Interviewer: The target is the flagellar biosynthesis protein FlgN from Alteromonadaceae.

Target sequence: MNQANELLDQQAEQLTSLGDLLQAELDAYKQRNTDKILDTAEAKQALLIKIQALDQSIAQLENLDELKQSESFQASVDAINHQLKEIKVQSAINERVIRTSLNNVTRLKQSILSLKNADSMTYDKQGQAKTQTLGKGIKA

Starting minibinder: LNLLLQLIIRRLRRTTELQFEIIKEVKSAAKYTGGGSPDTVSFFFNFAFSDDGDDDDDDFFDAADDDDDDYLDYFDDD

The predicted pose of the binder on its target:
Amino acid sequence: MNQANELLDQQAEQLTSLGDLLQAELDAYKQRNTDKILDTAEAKQALLIKIQALDQSIAQLENLDELKQSESFQASVDAINHQLKEIKVQSAINERVIRTSLNNVTRLKQSILSLKNADSMTYDKQGQAKTQTLGKGIKA
Amino acid sequence: LNLLLQLIIRRLRRTTELQFEIIKEVKSAAKYTGGGSPDTVSFFFNFAFSDDGDDDDDDFFDAADDDDDDYLDYFDDD
């Protein structure tokens, strides 16, 4: 009982840190700061490992079936589930921003490649347009 | 054991992979224009985000709406 409450308290603290980290992650995209995006991604990866490990420790408690019937345990789990619902909402917002950002960067890169191919076409010039549009080894 | 937690962990791990891919793509794009200096990387990220980023604060986050996300069935299917 005492160990179970400690593990649930730790998980609640880790989930609070995760919520804060997700907000910092979103802010990093709003600021368009690649260094912060990388830092928050690394921190998130490390925190998820800790959260999953603690969930496994909770699942391996010897008297888990008895604990599930405890009002104290149920209240702590309910609080954690509430935190998880809030985190789910924030994670969906962040995912949309992340996917949009990836699409935008990918399109920008492709546009830059098209400009470089046009420059190469300009140097080659004269009737070779089709052979250069795909960027295959047709161009010089 | 908590199905909601497992869903969240899976989503966050996948988005973390996408974030690393974003960094790789930004560095790759900067390489084509100037050898990948930090200023060039930051410039491309800002440029890509500012023109097509209709997800600014004023987009209201209405697509996800803070009321409906408890019922992920809508977004998971679509």

Designer: Every structure and outcome here is predicted by computation, and none is measured.

Interviewer: Take L5I/I22L. The binder's Leu5 rests on target Ile51, Asp55 and Leu84, and its Ile22 on target Tyr29, Ile98, Ser101 and Leu102. What happens?

Designer: It scores below the starting design, which remains the incumbent. No reliable binding arrangement emerges. Both swaps merely move a side-chain branch, so shape probably matters at one or both sites.

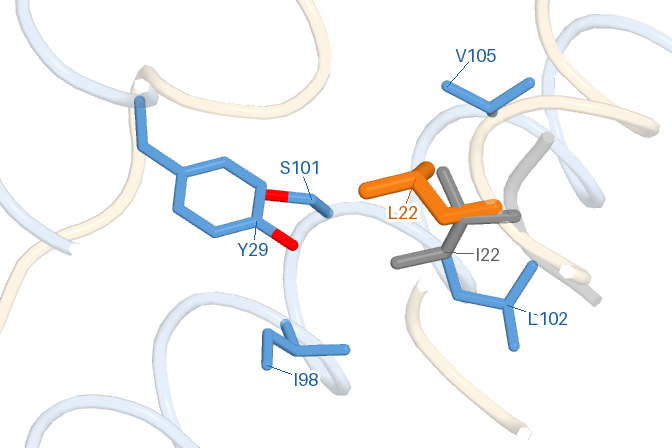
I22L near target Tyr29, Ile98 and Leu102, with the old side chain gray, the new one orange and target residues blue. These views use one predicted model apiece and draw its polar contacts as dashes; the text counts only contacts that most of the models share.

Interviewer: And L12F/R13K? Binder Leu12 nestles among target Leu18, Leu22, Lys44, Leu48 and Ser91, while Arg13 hydrogen-bonds to target Gln52.

Designer: That scores below the incumbent, again without a trustworthy placement. A ring may crowd the leucine's pocket, or the shorter lysine may miss target Gln52.

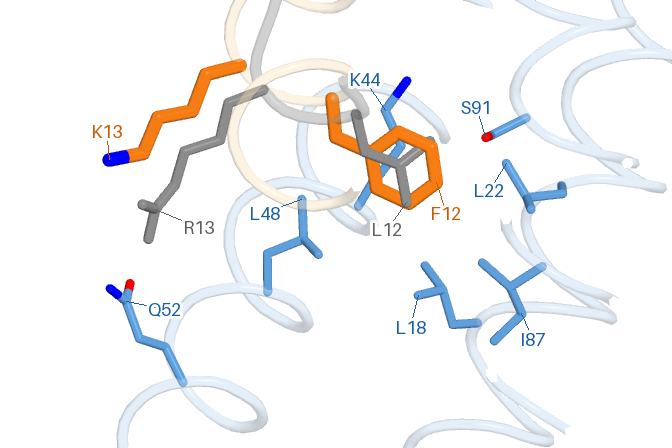
L12F/R13K with target Leu18, Leu22, Leu48 and Gln52.

Interviewer: R11F/L12Y/E25R changes that leucine too. Binder Arg11 hydrogen-bonds to target Lys88 and Ser91 and salt-bridges to Glu95. Binder Glu25 touches target Val105 and pairs with Lys109.

Designer: It scores far below, and the model cannot dock it convincingly. Removing both salt bridges, facing target Lys109 with a positive charge and enlarging residue 12 could each contribute.

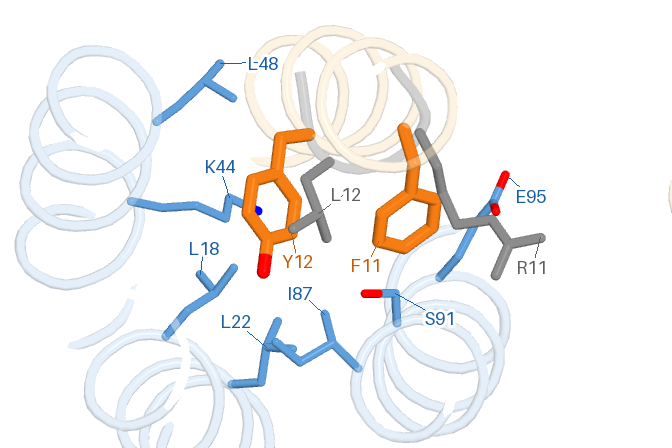
L12Y and R11F with target Leu18, Leu48, Ser91 and Glu95.

Interviewer: What about E25L/S50D/D73Y/D76S? Of these binder residues, only Glu25 has steady contacts, with target Val105 and Lys109.

Designer: This step scores above the incumbent and replaces it. Leu25 lies against target Val105 and Thr106, while the other new residues make no lasting contact. Nonpolar packing may suit that patch better than a salt bridge, although no mutation is isolated.

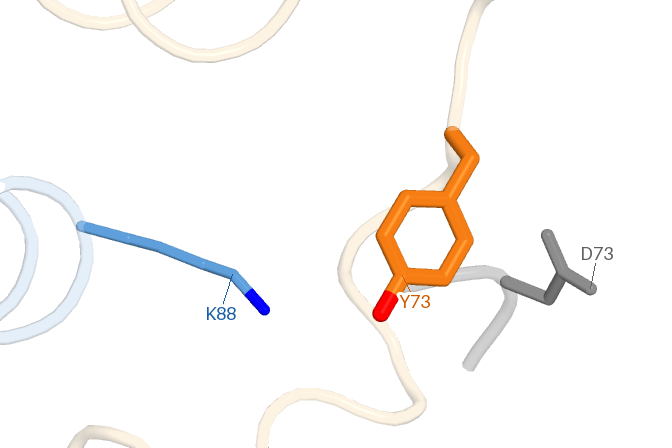
D73Y near target Lys88, with the old binder laid onto the new pose.

Interviewer: How does L1M/F49M fare? Binder Leu1 leans on target Asp55 and Gln56, and Phe49 on target Arg32.

Designer: It scores above, so both mutations carry forward. Met1 only grazes the target, but Met49 keeps target Arg32 and adds Ser101. Binder Thr15 also gains a hydrogen bond to target Lys44. A flexible methionine at 49 may fit better than a rigid ring.

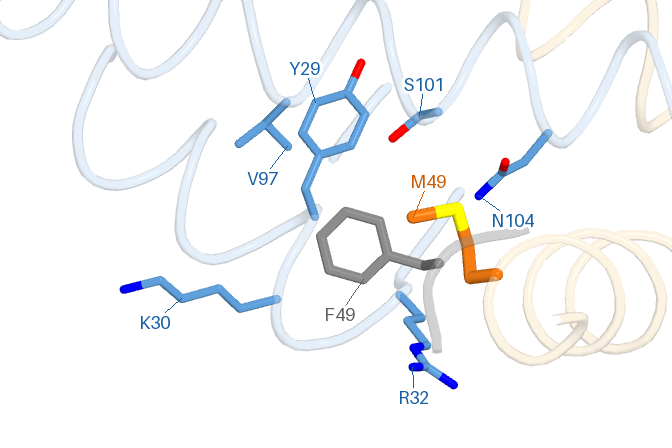
F49M with target Arg32, Ser101 and Asn104.

Interviewer: In L4K/S28A, binder Leu4 starts against target Leu84, and Ser28 hydrogen-bonds to target Lys109.

Designer: The result is level with the incumbent, which stays. Lys4 still touches target Leu84, presumably through its hydrocarbon stem. Ala28 loses the hydrogen bond, which suggests that bond contributes little.

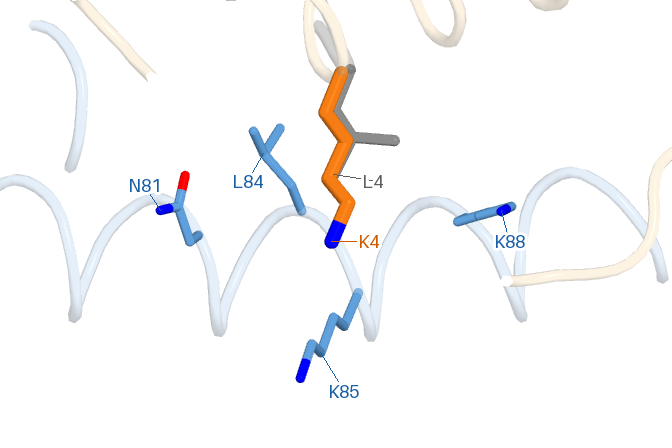
L4K with target Leu84 and Lys88.

Interviewer: And M1K/F20E/V26F/A29E? Binder Phe20 covers target Leu38, Ala41, Glu42 and Gln45, and Val26 meets target Val105. Met1 and Ala29 only brush the surface.

Designer: It scores far below, with no dependable complex to inspect. Glu20 might repel target Glu42, or Phe26 might be too bulky beside target Val105, but the causes cannot be separated.

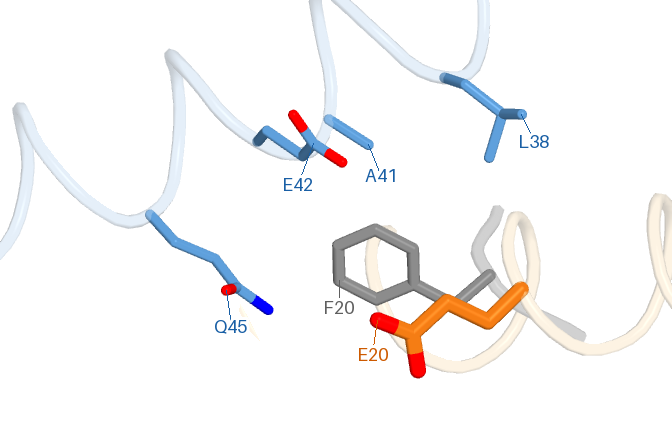
F20E with target Leu38, Ala41, Glu42 and Gln45.

Interviewer: Consider S28E/S42Q/D52G. Binder Ser28 has its bond to target Lys109, Ser42 skims target Thr34, and Asp52 has no steady partner.

Designer: We get a new incumbent, since this scores above the old one. Glu28 salt-bridges to target Lys109. Gln42 hydrogen-bonds to target Thr34 and the backbone of Arg32. Beside Gly52, the binder's Gly53 backbone now bonds to target Asn104. Longer polar side chains and a more pliable loop plausibly share the credit.

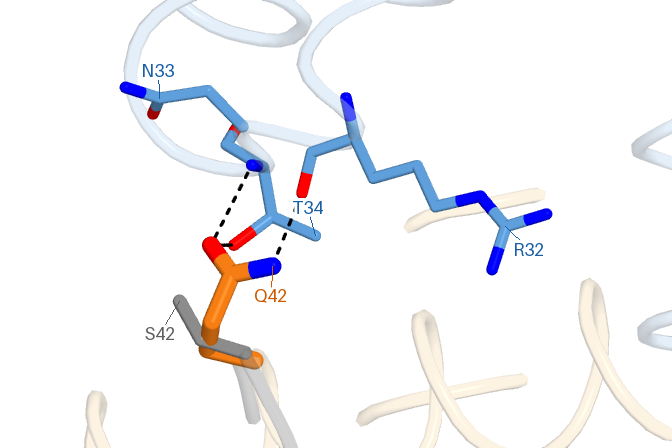
S42Q with target Arg32, Asn33 and Thr34.

Interviewer: What of Y32H/F47I/D54E? Binder Tyr32 spans target Ile112, Leu113 and Lys116, Phe47 sits on target Leu108, and Asp54 just reaches target Thr100.

Designer: It ties, so nothing is adopted. His32 retains only target Leu113, Ile47 holds target Leu108, and Glu54 loses contact. This end of the interface seems to tolerate smaller side chains.

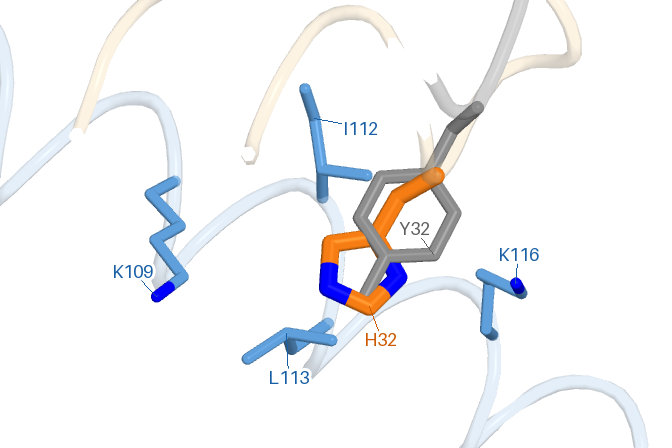
Y32H with target Ile112, Leu113 and Lys116.

Interviewer: Then L18R/P38K? Binder Leu18 lies across target Ile98, Arg99 and Leu102, while Pro38 makes no regular contact.

Designer: There is no real change, and the incumbent stands. Arg18 keeps target Leu102 and pairs with Glu95, and Lys38 pairs with target Asp35. The salt bridges may just offset the packing lost on target Ile98.

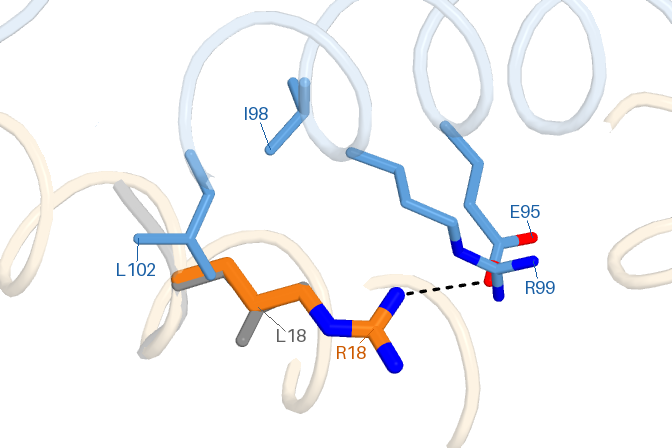
L18R with target Glu95, Ile98, Arg99 and Leu102.

Interviewer: For I9L/T15S, binder Ile9 touches target Gln52, and Thr15 hydrogen-bonds to target Lys44 and rests on Glu95.

Designer: The pair scores about the same and is left behind. Leu9 extends its reach to target Leu48 and Ile51, whereas Ser15 gives up the hydrogen bond. A gain and a loss may cancel, or both may be minor.

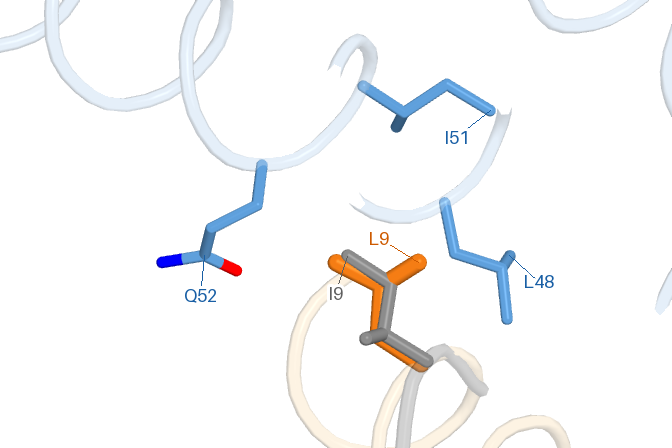
I9L with target Leu48, Ile51 and Gln52.

Interviewer: How about T16Y/F20K/I23M? Binder Thr16 touches target Ala41 and bonds to Lys44, Phe20 covers the patch around target Leu38, and Ile23 meets target Thr34 and Ile37.

Designer: It comes out even, leaving the incumbent in place. Lys20 has no steady contact, but Tyr16 covers target Ala41, Glu42 and Gln45, hydrogen-bonding to Glu42, and Met23 reaches target Leu38. These neighbors appear to take over the surface Phe20 vacates.

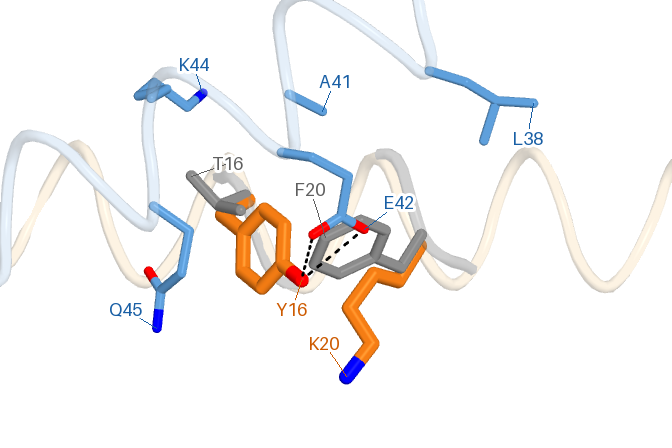
T16Y/F20K with target Leu38, Ala41, Glu42 and Gln45.

Interviewer: And T16Y/Y32M/D56S/D66W? Binder Thr16 contacts target Ala41 and Lys44, and Tyr32 the stretch around target Leu113. Asp56 and Asp66 graze target Thr100 and Lys88, respectively.

Designer: Another draw, so the incumbent continues. Met32 keeps the tyrosine's partners and adds target Lys109, Trp66 settles on target Lys88, Ser91 and Ala92, and Ser56 loses touch. Tyr16 takes target Ala41 and Gln45 as binder Phe20 loses them, so the rings may compete for one surface.

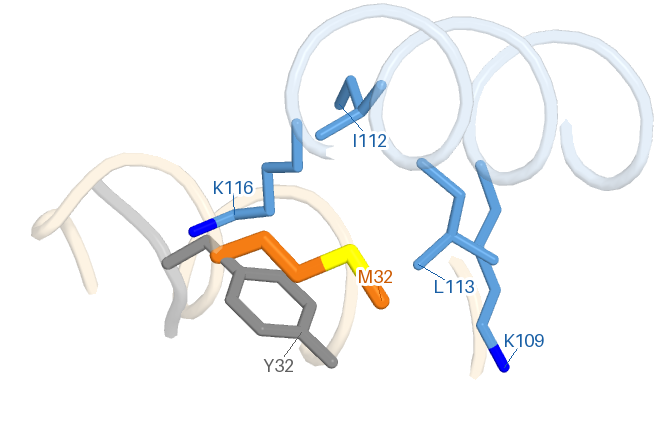
Y32M with target Lys109, Ile112, Leu113 and Lys116.

Interviewer: What does D59W/F60D/Y73W/D77V do? Binder Phe60 rests on target Arg96, which Asp59 brushes. Tyr73 and Asp77 have no consistent contacts.

Designer: It neither beats nor trails the incumbent and is set aside. Asp60 still meets target Arg96, Trp73 makes only glancing contact, and Trp59 and Val77 find no steady partner. Hydrophobic bulk probably offers little when it has nothing to lie against.

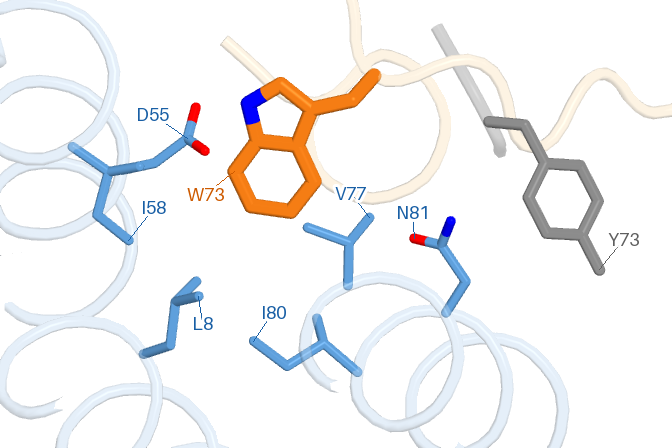
Y73W near target Val77, Ile80 and Asn81, with the old binder laid onto the new pose.

Interviewer: With T33L/D57P, binder Thr33 has no stable contact, and Asp57 lightly touches target Arg96 and Thr100.

Designer: The score holds level, and the incumbent is kept. Leu33 reaches target Ile112, while Pro57 loses contact. Both positions are likely too peripheral to matter much.

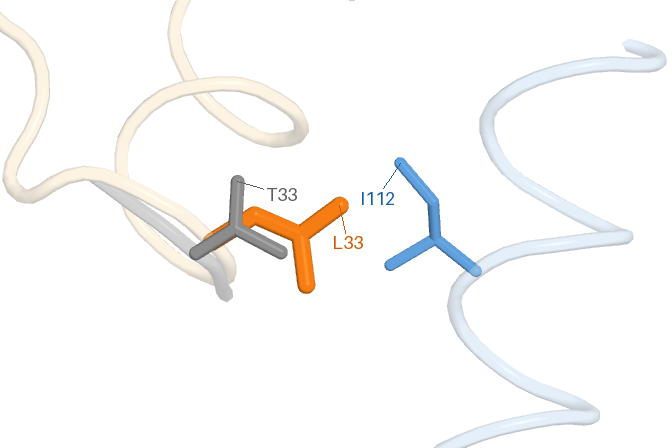
T33L with target Ile112.

Interviewer: And Q19E/F60E/D78N? Binder Gln19 hydrogen-bonds to target Glu25, Tyr29 and Lys44 and lies against Ala41 and Ile98. Phe60 touches target Arg96, and Asp78 has no steady partner.

Designer: It matches the incumbent without displacing it. Glu19 keeps the packing and the bond to target Tyr29. It salt-bridges to target Lys44 but sits close to target Glu25, so attraction and repulsion may balance. Neither Glu60 nor Asn78 holds a contact.

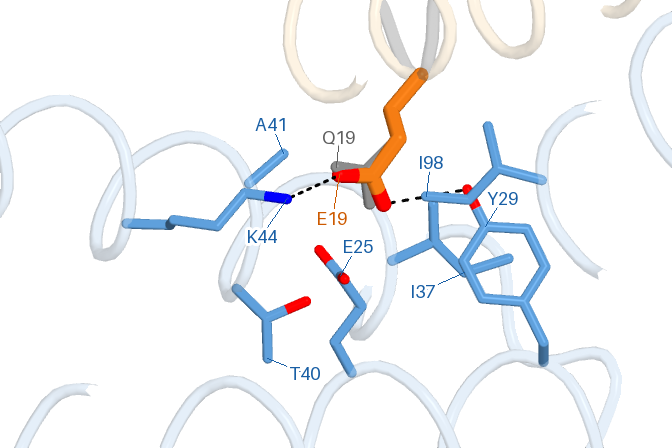
Q19E with target Glu25, Tyr29 and Lys44.

Interviewer: Which design is best overall?

Designer: The one combining E25L/S50D/D73Y/D76S, L1M/F49M and S28E/S42Q/D52G. It scores far above the start, with a confidently predicted interface.

Final sequence: MNLLLQLIIRRLRRTTELQFEIIKLVKEAAKYTGGGSPDTVQFFFNFAMDDGGDDDDDDFFDAADDDDDDYLYYFSDD

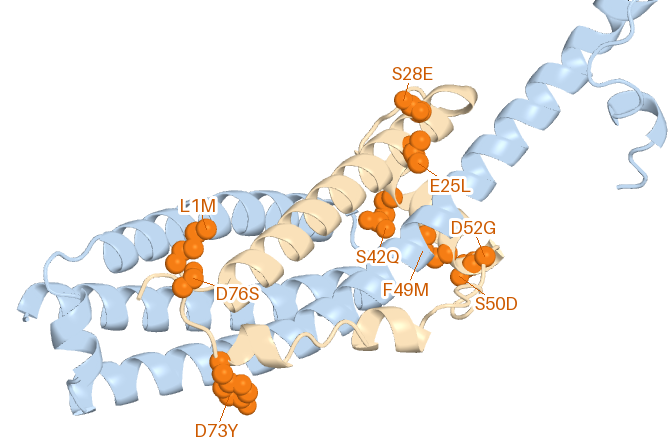
The final complex, with the target pale blue, the binder pale orange and side chains that differ from the start as orange spheres.

Interviewer: So what does this target want from a binder?

Designer: The predictions favor a long helix with well-fitted aliphatic side chains: Leu5 against target Ile51 and Leu84, Leu12 against target Leu18 and Leu48, Ile22 against target Tyr29 and Ile98, and Leu25 and Val26 against target Val105. The patch around target Ala41 seems to need just one ring, from binder position 20 or 16.

Among polar contacts, the best model pairs binder Arg11 with target Glu95, Gln19 with target Tyr29 and Lys44, and Glu28 with target Lys109. The binder's second helix adds Gln42 bonding to target Thr34, Phe45 against target Tyr29 and Ile37, and Met49 between target Arg32 and Ser101.

The predictions argue against rings at binder positions 12 and 26, acid at 20, arginine at 25, and changing the branching at 5 and 22 together. All were tried alongside other mutations, so each is only a suspect. Binder positions 4, 9, 18 and 32 look more forgiving, and extra contacts at the edges bring no clear gain in predicted binding.